Designing a minibinder against S-adenosylmethionine decarboxylase

The target is S-adenosylmethionine decarboxylase from Bacteria candidate phyla.

Target sequence: MKITTVSFLFSEGEHDLLNDKQAVHDLLHDIVKVANLTPLDYSVHAFEPQGLSATLILSESHIALHTWPEDGTGYVLLSSCMQPDENFIPAASDLIQKAFRASVNTAKELV

Starting binder sequence: SDEEKYAAIAYLTLFDLFQMFPEIKESFAENGIYEEDLREVAASKEGRRRALELLEEQYEKEGKDPHIEAGIRVHRRQ

Folding the sequences together gives this model.
């Protein structure tokens, strides 16, 4: 079974949005919708004093998001048995930037 | 529970780093840790601490790659 991993690093995100559980939840579901994957199990953990880690389990795939509101940065990882199409990285990057008012600095796909 | 969430986060982060960076997978293998071991490694504080040590070594070797740094930041937050 072949796994493709896509990694997004972003910065300049707004502090309150990066620490907002609802914003994180909605972003992950929006990205999964763009990828045409099916959510199965969502989990989120809030760190003290701030910052979130969230995972969304999919059939034969997963996506994770980690935020550091203290410096406006974050990290999104999608690992999937399905290959993303050429529109996925731009579309997911746009979603991240809009959700957090952030800039995606690096998006990397490994096969 | 919080411990189960830490274990899940650590496992997924390590698994994804193995896929992105063959050199990390190789470094862990040189230390006796294989992909099939990652769930067990992630399940305990000691295993997560050992994984962090290996990631930090690789970060220094790989020109401080920002994707490796992000994985280290995830592991440090336990």
């Amino acid at each position: 079974m072949k796994i493709t991993t896509v990694s997004f690093l972003f910065s300049e995100g707004e502090h309150d949005l990066l620490n907002d559980k609802q914003a994180v939840h909605d972003l992950l579901h929006d990205i999964v919708k763009v990828a045409n994957l099916t959510p199965l199990d969502y989990s989120v953990h809030a760190f003290e004093p701030q910052g979130l880690s969230a995972t969304l389990i999919l059939s034969e795939s997963h996506i994770a998001l980690h935020t550091w509101p203290e410096d406006g940065t974050g990290y999104v990882l999608l690992s999937s048995c399905m290959q993303p199409d050429e529109n996925f990285i731009p579309a997911a990057s746009d979603l991240i930037q809009k959700a957090f008012r952030a800039s995606v600095n690096t998006a990397k796909e490994l096969v | 529970s919080d411990e189960e969430k830490y274990a899940a986060i650590a496992y997924l982060t390590l698994f994804d780093l193995f896929q992105m960076f063959p050199e990390i997978k190789e470094s862990f293998a040189e230390n006796g840790i294989y992909e099939e071991d990652l769930r067990e490694v992630a399940a305990s504080k000691e295993g997560r601490r050992r994984a962090l040590e290996l990631l930090e070594e690789q970060y220094e070797k790989e020109g401080k790659d920002p994707h490796i740094e992000a994985g280290i930041r995830v592991h440090r937050r336990q």

Every structure and binding effect described here is computed rather than measured.

1. Q: Binder Ile9 rests on target Ser53, while binder His67 hydrogen-bonds to target Ser7 and touches Leu9, Thr106 and Lys108. What follows from threonine in place of both Ile9 and the noncontacting Leu17, with tryptophan in place of His67?
A: Predicted binding is weaker than at the start. Trp67 additionally reaches target Phe8 and Tyr75 but loses the hydrogen bond, and Thr9 only grazes target His66. The lost contacts may outweigh the larger ring's reach.

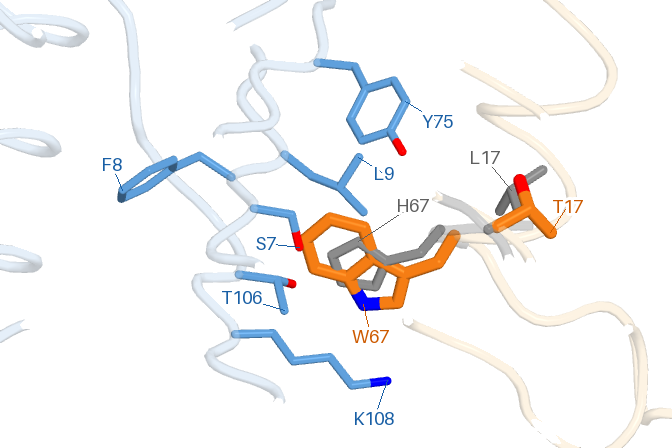
Tryptophan in place of His67 and threonine in place of Leu17 (old side chains gray, new orange), with target Ser7, Phe8 and Tyr75 in blue. Only one of the repeated predictions is pictured each time, with dashes for its possible hydrogen bonds; the discussion ignores those that don't recur across predictions.

2. Q: Binder Tyr6 lies against target His45 and Phe47, and binder Phe21 brushes target Lys108. Binder Arg73 meets target Trp68, forms a salt bridge with Asp71 and hydrogen-bonds to Thr73. What about histidine in place of Tyr6, tyrosine in place of Phe21 and threonine in place of Arg73?
A: This variant is far less likely to bind, by the model, and cannot be placed reliably on the target. Losing arginine's charge and reach is one possible cause.

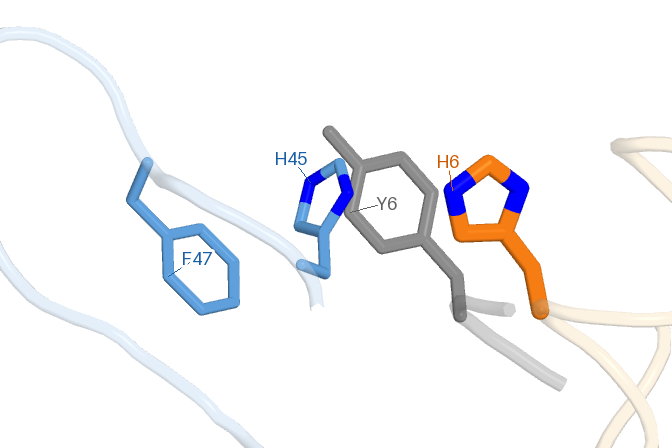
Histidine in place of Tyr6, overlaid on the earlier pose beside target His45 and Phe47.

3. Q: What does alanine in place of the salt-bridging Arg73 do, together with valine in place of Thr13, which grazes target His66?
A: The pair is predicted to be deleterious. Val13 still grazes target His66, and Ala73 keeps only target Trp68, suggesting that arginine's polar contacts matter.

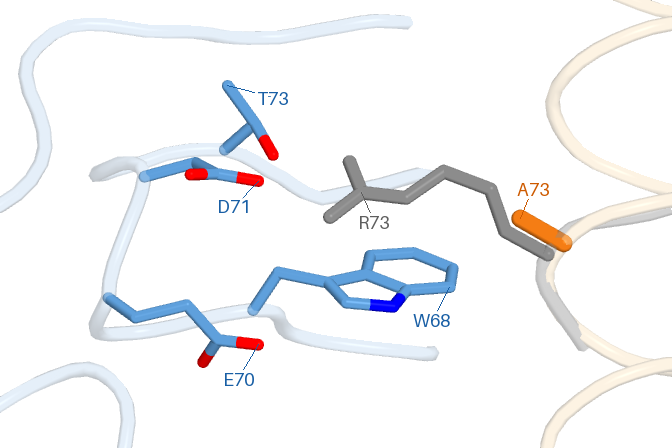
Alanine in place of Arg73, near target Trp68, Asp71 and Thr73.

4. Q: Binder Pro66 sits against target Leu9. How does serine in place of both Pro66 and the peripheral Phe21 fare, with threonine in place of Arg73, the partner of target Asp71?
A: Predicted binding is much weaker. No dependable arrangement emerges, so contacts cannot explain it, though Arg73 is again missing.

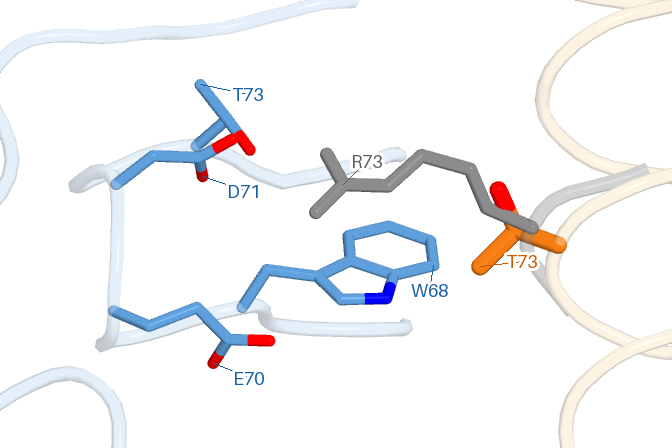
Threonine in place of Arg73, overlaid on the earlier pose beside target Trp68 and Asp71.

5. Q: In the binder's first helix, Ala8 has no lasting contact and Thr13 skims target His66. What comes of lysine in place of Ala8 and asparagine in place of Thr13?
A: The modelled interaction gets much stronger, making this the current lead. Lys8 forms a salt bridge with target Asp41 and leans on Ile57, while binder Asn13 has no steady partner. The new charge pair probably helps, although neither substitution is tested alone.

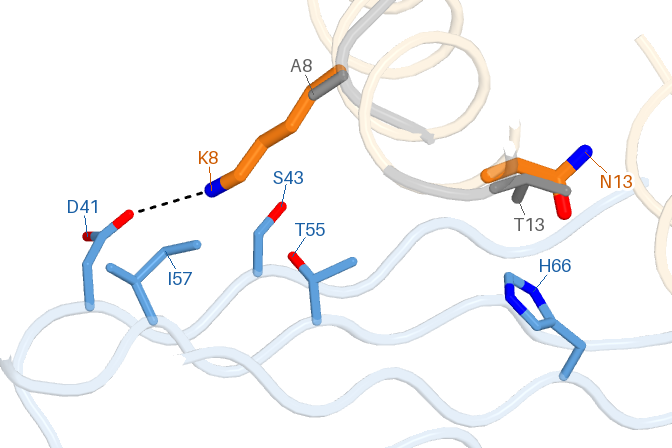
Lysine in place of Ala8 and asparagine in place of Thr13, with target Asp41, Ile57 and His66.

6. Q: Binder Ile9 touches target Ser53, binder Met20 covers target Thr5, Leu77 and Leu110, and binder Gly71 skims target Tyr75. What about lysine in place of Ile9, proline in place of Met20 and isoleucine in place of Gly71?
A: These are predicted to destabilize the complex greatly. Ile71 meets target Tyr75 and Pro20 touches target Leu110 and Val111, but binder Lys9 makes only glancing contacts, and Asp2, Lys5 and Leu12 lose interactions. Proline may distort the first helix.

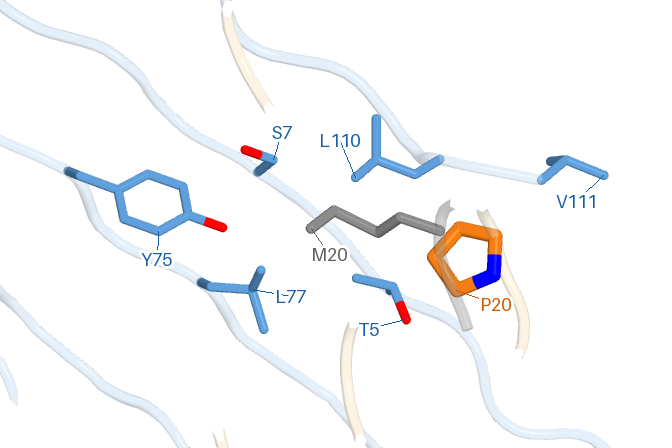
Proline in place of Met20, near target Thr5, Leu77, Leu110 and Val111.

7. Q: What results from phenylalanine in place of Tyr6, against target His45 and Phe47, plus arginine in place of Lys61 and leucine in place of Gln78, both previously without steady contacts?
A: The combination is predicted to be beneficial and becomes the current lead. Phe6 keeps tyrosine's partners, Leu78 reaches target Phe47, and binder Asp65 gains a salt bridge with target Lys108. Extra nonpolar cover for Phe47 plausibly contributes.

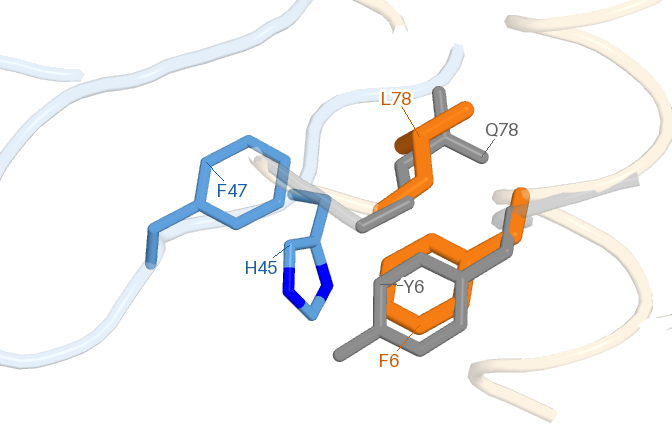
Phenylalanine in place of Tyr6 and leucine in place of Gln78, with target His45 and Phe47.

8. Q: Binder Tyr34, in a loop, and Arg39, in the third helix, lack steady target contacts. What do glutamate in place of Tyr34 and lysine in place of Arg39 do?
A: They are predicted to be neutral and are not kept. Neither new residue engages the target, which probably explains this.

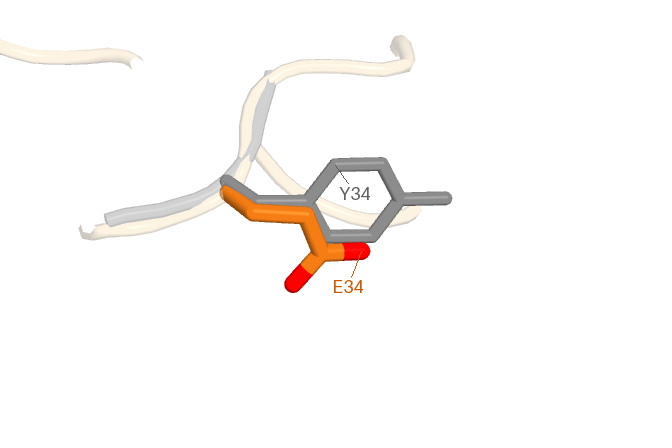
Glutamate in place of Tyr34, with no target residue close enough to draw.

9. Q: Binder Asp16 hydrogen-bonds to target His62 and Ser79. Binder Arg77 lies against target Phe47 and Trp68 and bonds to the Thr67 backbone. How do serine in place of Asp16 and threonine in place of Arg77 fare?
A: The modelled interaction gets much weaker. Ser16 retains those hydrogen bonds, while Thr77 touches target Phe47 and bonds to Trp68 but misses the backbone. Shorter reach or either lost charge could be responsible.

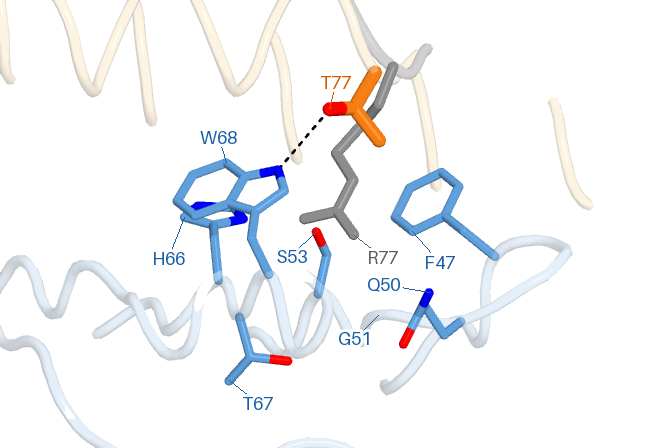
Threonine in place of Arg77, near target Phe47, Thr67 and Trp68.

10. Q: Binder Phe15 contacts target Ile3 and His62. What happens with leucine in place of Phe15 and phenylalanine in place of the salt-bridging Arg73?
A: By the model, the variant is less likely to bind. Leu15 disengages, and Phe73 keeps only target Trp68. A ring apparently cannot replace arginine's polar bonds, though Leu15 may share the blame.

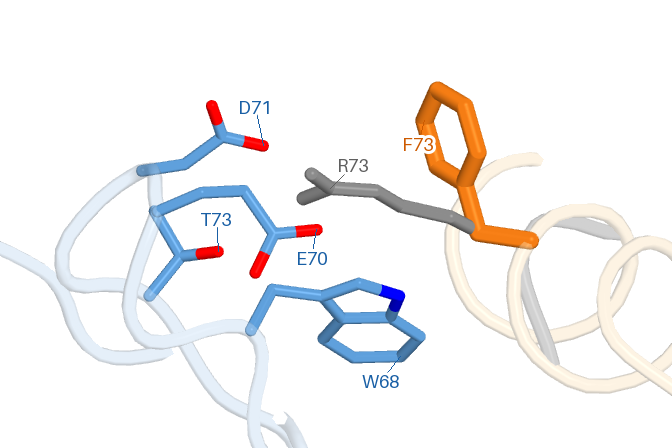
Phenylalanine in place of Arg73, near target Trp68, Asp71 and Thr73.

11. Q: Binder Phe15, Gly71 and Arg77 adjoin target His62, Tyr75 and Trp68, respectively. What about glutamate in place of Phe15, tryptophan in place of Gly71 and methionine in place of Arg77?
A: The set is predicted to be strongly deleterious. Trp71 hydrogen-bonds to target Tyr75, but binder Glu15 disengages and Met77 keeps only target Phe47. Methionine's inability to reproduce arginine's backbone bond may contribute.

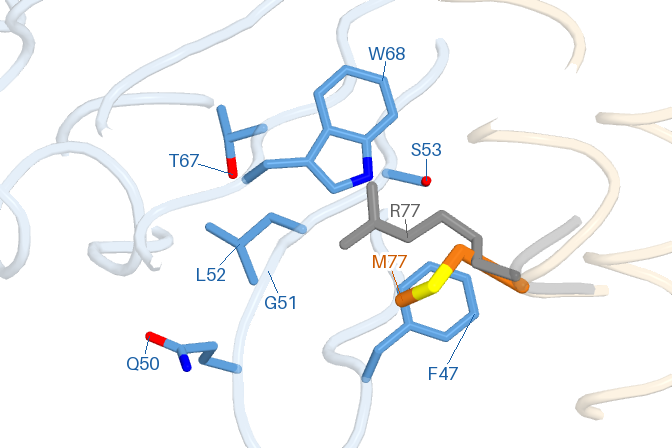
Methionine in place of Arg77, near target Phe47, Thr67 and Trp68.

12. Q: Binder Met20 covers target Thr5, Leu77 and Leu110, whereas binder Glu26 and His75 lack steady contacts. What follows from asparagine in place of Met20, alanine in place of Glu26 and leucine in place of His75?
A: They are predicted to stabilize the complex, and this becomes the current lead. Asn20 hydrogen-bonds to target Thr5, and binder Phe21 and His67 settle against target Leu110, though binder Asp65 loses its salt bridge. An amide may suit threonine's hydroxyl, but the other substitutions could act indirectly.

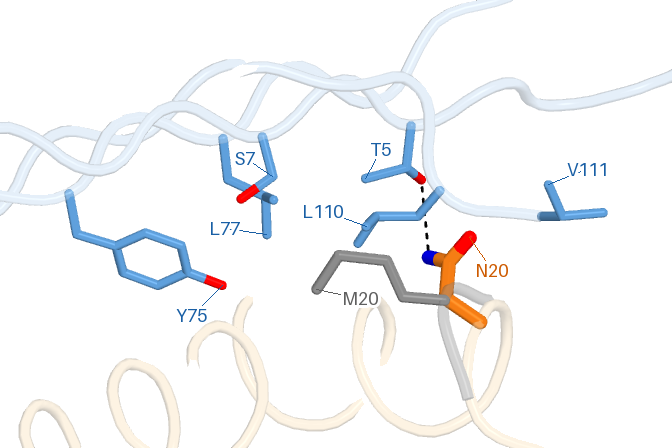
Asparagine in place of Met20, near target Thr5, Leu77 and Leu110.

13. Q: Binder Phe6 touches target His45 and Phe47, while binder Asp16 bonds to target His62 and Ser79, and binder Asn20 to target Thr5. How do tryptophan in place of Phe6, lysine in place of Asp16 and phenylalanine in place of Asn20 fare?
A: Predicted binding is far weaker. Trp6 only brushes target His45, Lys16 lies on target Thr5 and Leu77, and binder Phe20 spreads more widely. The hydrogen bonds from positions 16 and 20 vanish, a likely cost alongside the charge reversal.

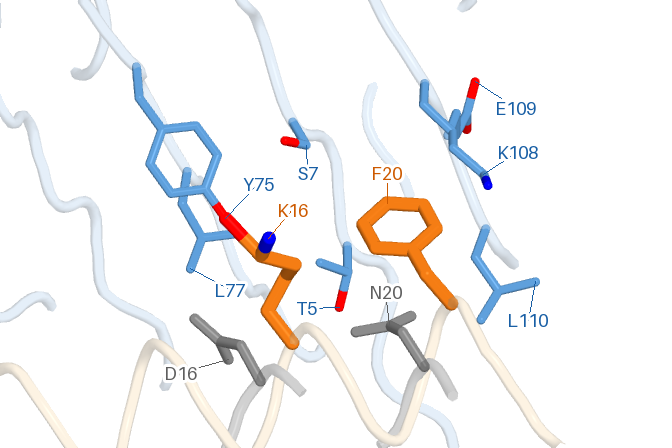
Phenylalanine in place of Asn20 and lysine in place of Asp16, with target Thr5, Leu77 and Leu110.

14. Q: Binder Phe15 now just grazes target His62. What does isoleucine in place of Phe15 do, with valine in place of Phe6, beside target His45 and Phe47, and serine in place of Asn20, bonded to target Thr5?
A: Predicted binding is about the same, so the current lead stays. Val6 keeps target His45, Ile15 grazes target His62, and Ser20 keeps target Leu110. These positions seem to tolerate smaller side chains.

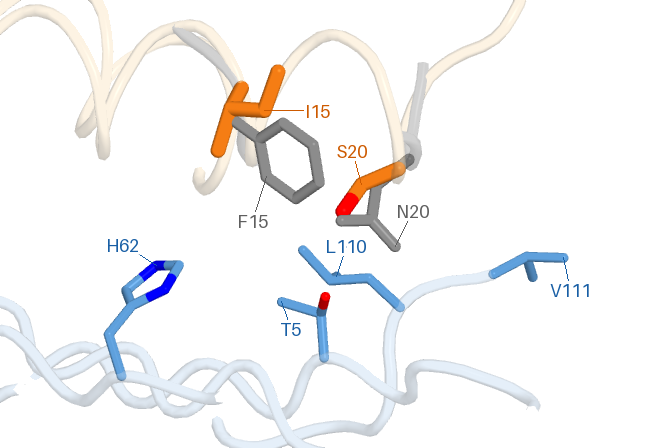
Serine in place of Asn20 and isoleucine in place of Phe15, with target Thr5, His62 and Leu110.

15. Q: Binder Pro66 touches target Leu9, and binder Arg77 now bonds to target Ser53 and the Leu52 and Thr67 backbones. What about alanine in place of Pro66 and tyrosine in place of Arg77?
A: The modelled interaction gets weaker. Ala66 scarcely reaches target Leu9. Tyr77 retains target Phe47 and Trp68 and bonds to Glu70, which may not make up for arginine's hydrogen bonds.

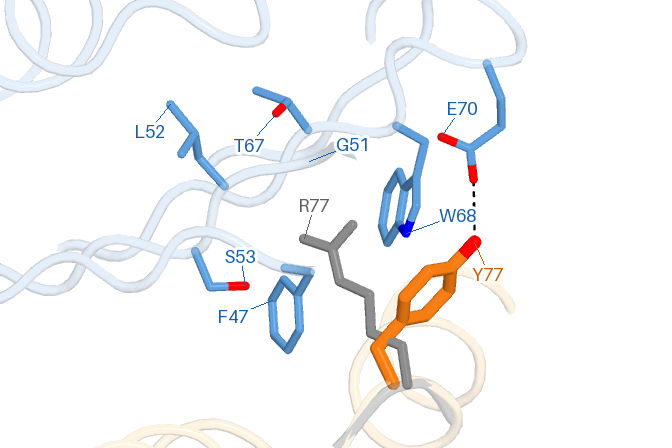
Tyrosine in place of Arg77, near target Phe47, Trp68 and Glu70.

16. Q: What comes of leucine in place of Ala70, which touches target Tyr75, and tryptophan in place of Phe6, against target His45 and Phe47?
A: The pair is predicted to be neutral and is not carried forward. Leu70 adds target Leu9 and Trp68, while Trp6 bonds to target His45 but leaves Phe47. Binder Arg73 loses its bond to target Thr73, so gains and losses may cancel.

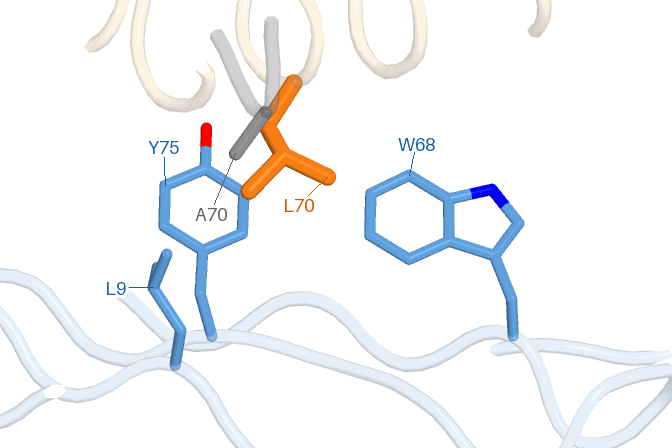
Leucine in place of Ala70, near target Leu9, Trp68 and Tyr75.

17. Q: Binder Lys8 pairs with target Asp41, and binder His67 bonds to target Ser7. How do histidine in place of Lys8 and tryptophan in place of His67 fare?
A: They are predicted to destabilize the complex. His8 bonds to target Thr55 and touches Ile57, and Trp67 adds target Thr106 and Lys108. These gains apparently fail to replace the salt bridge and the Ser7 bond.

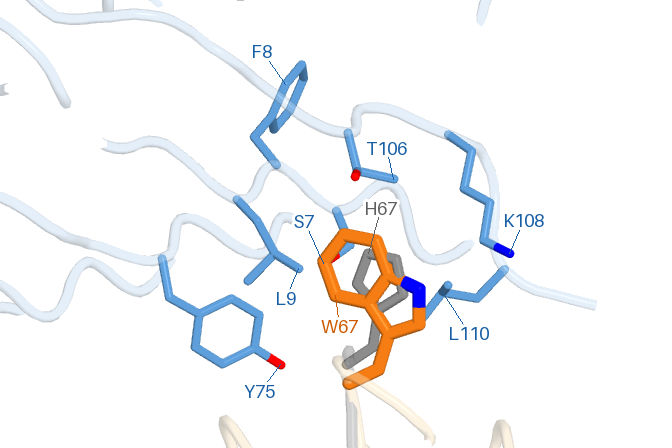
Tryptophan in place of His67, near target Ser7, Leu9, Thr106 and Lys108.

The best design is variant 12, with much stronger predicted binding than the start. It carries the new residues Phe6, Lys8, Asn13, Asn20, Ala26, Arg61, Leu75 and Leu78.

Final binder sequence: SDEEKFAKIAYLNLFDLFQNFPEIKASFAENGIYEEDLREVAASKEGRRRALELLEEQYEREGKDPHIEAGIRVLRRL

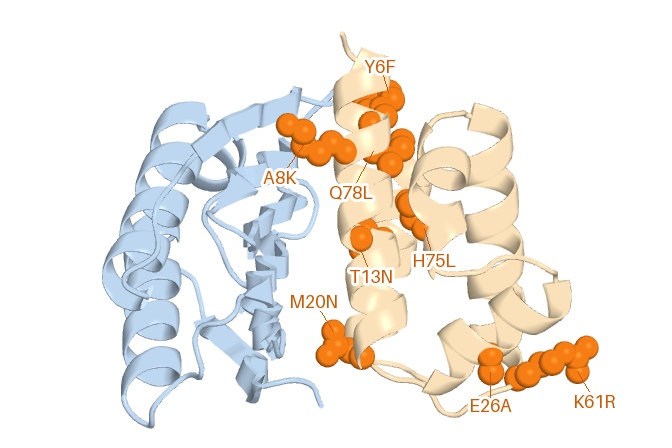
The final complex, with the target pale blue, the binder pale orange and side chains that differ from the start as orange spheres.

The predictions favor a binder that lays its first and fifth helices across the target's strands, although grouped substitutions make each position's preference an inference. On the first helix, they favor lysine at 8 for target Asp41, isoleucine at 9 against target Ser53, aspartate at 16 for target His62 and Ser79, and a small polar residue at 20 near target Thr5. Binder positions 6 and 15 appear more forgiving.

On the fifth helix, they favor proline at 66 against target Leu9, histidine at 67 for target Ser7, and arginines at 73 and 77, which lie against target Trp68 while reaching Asp71 and the target backbone, respectively. Leucine just beyond, at 78, adds cover for target Phe47. The models disfavor variants that replace either arginine, reverse the charge at 16, put proline or phenylalanine at 20, or trade the hydrogen bond at 67 for bulk.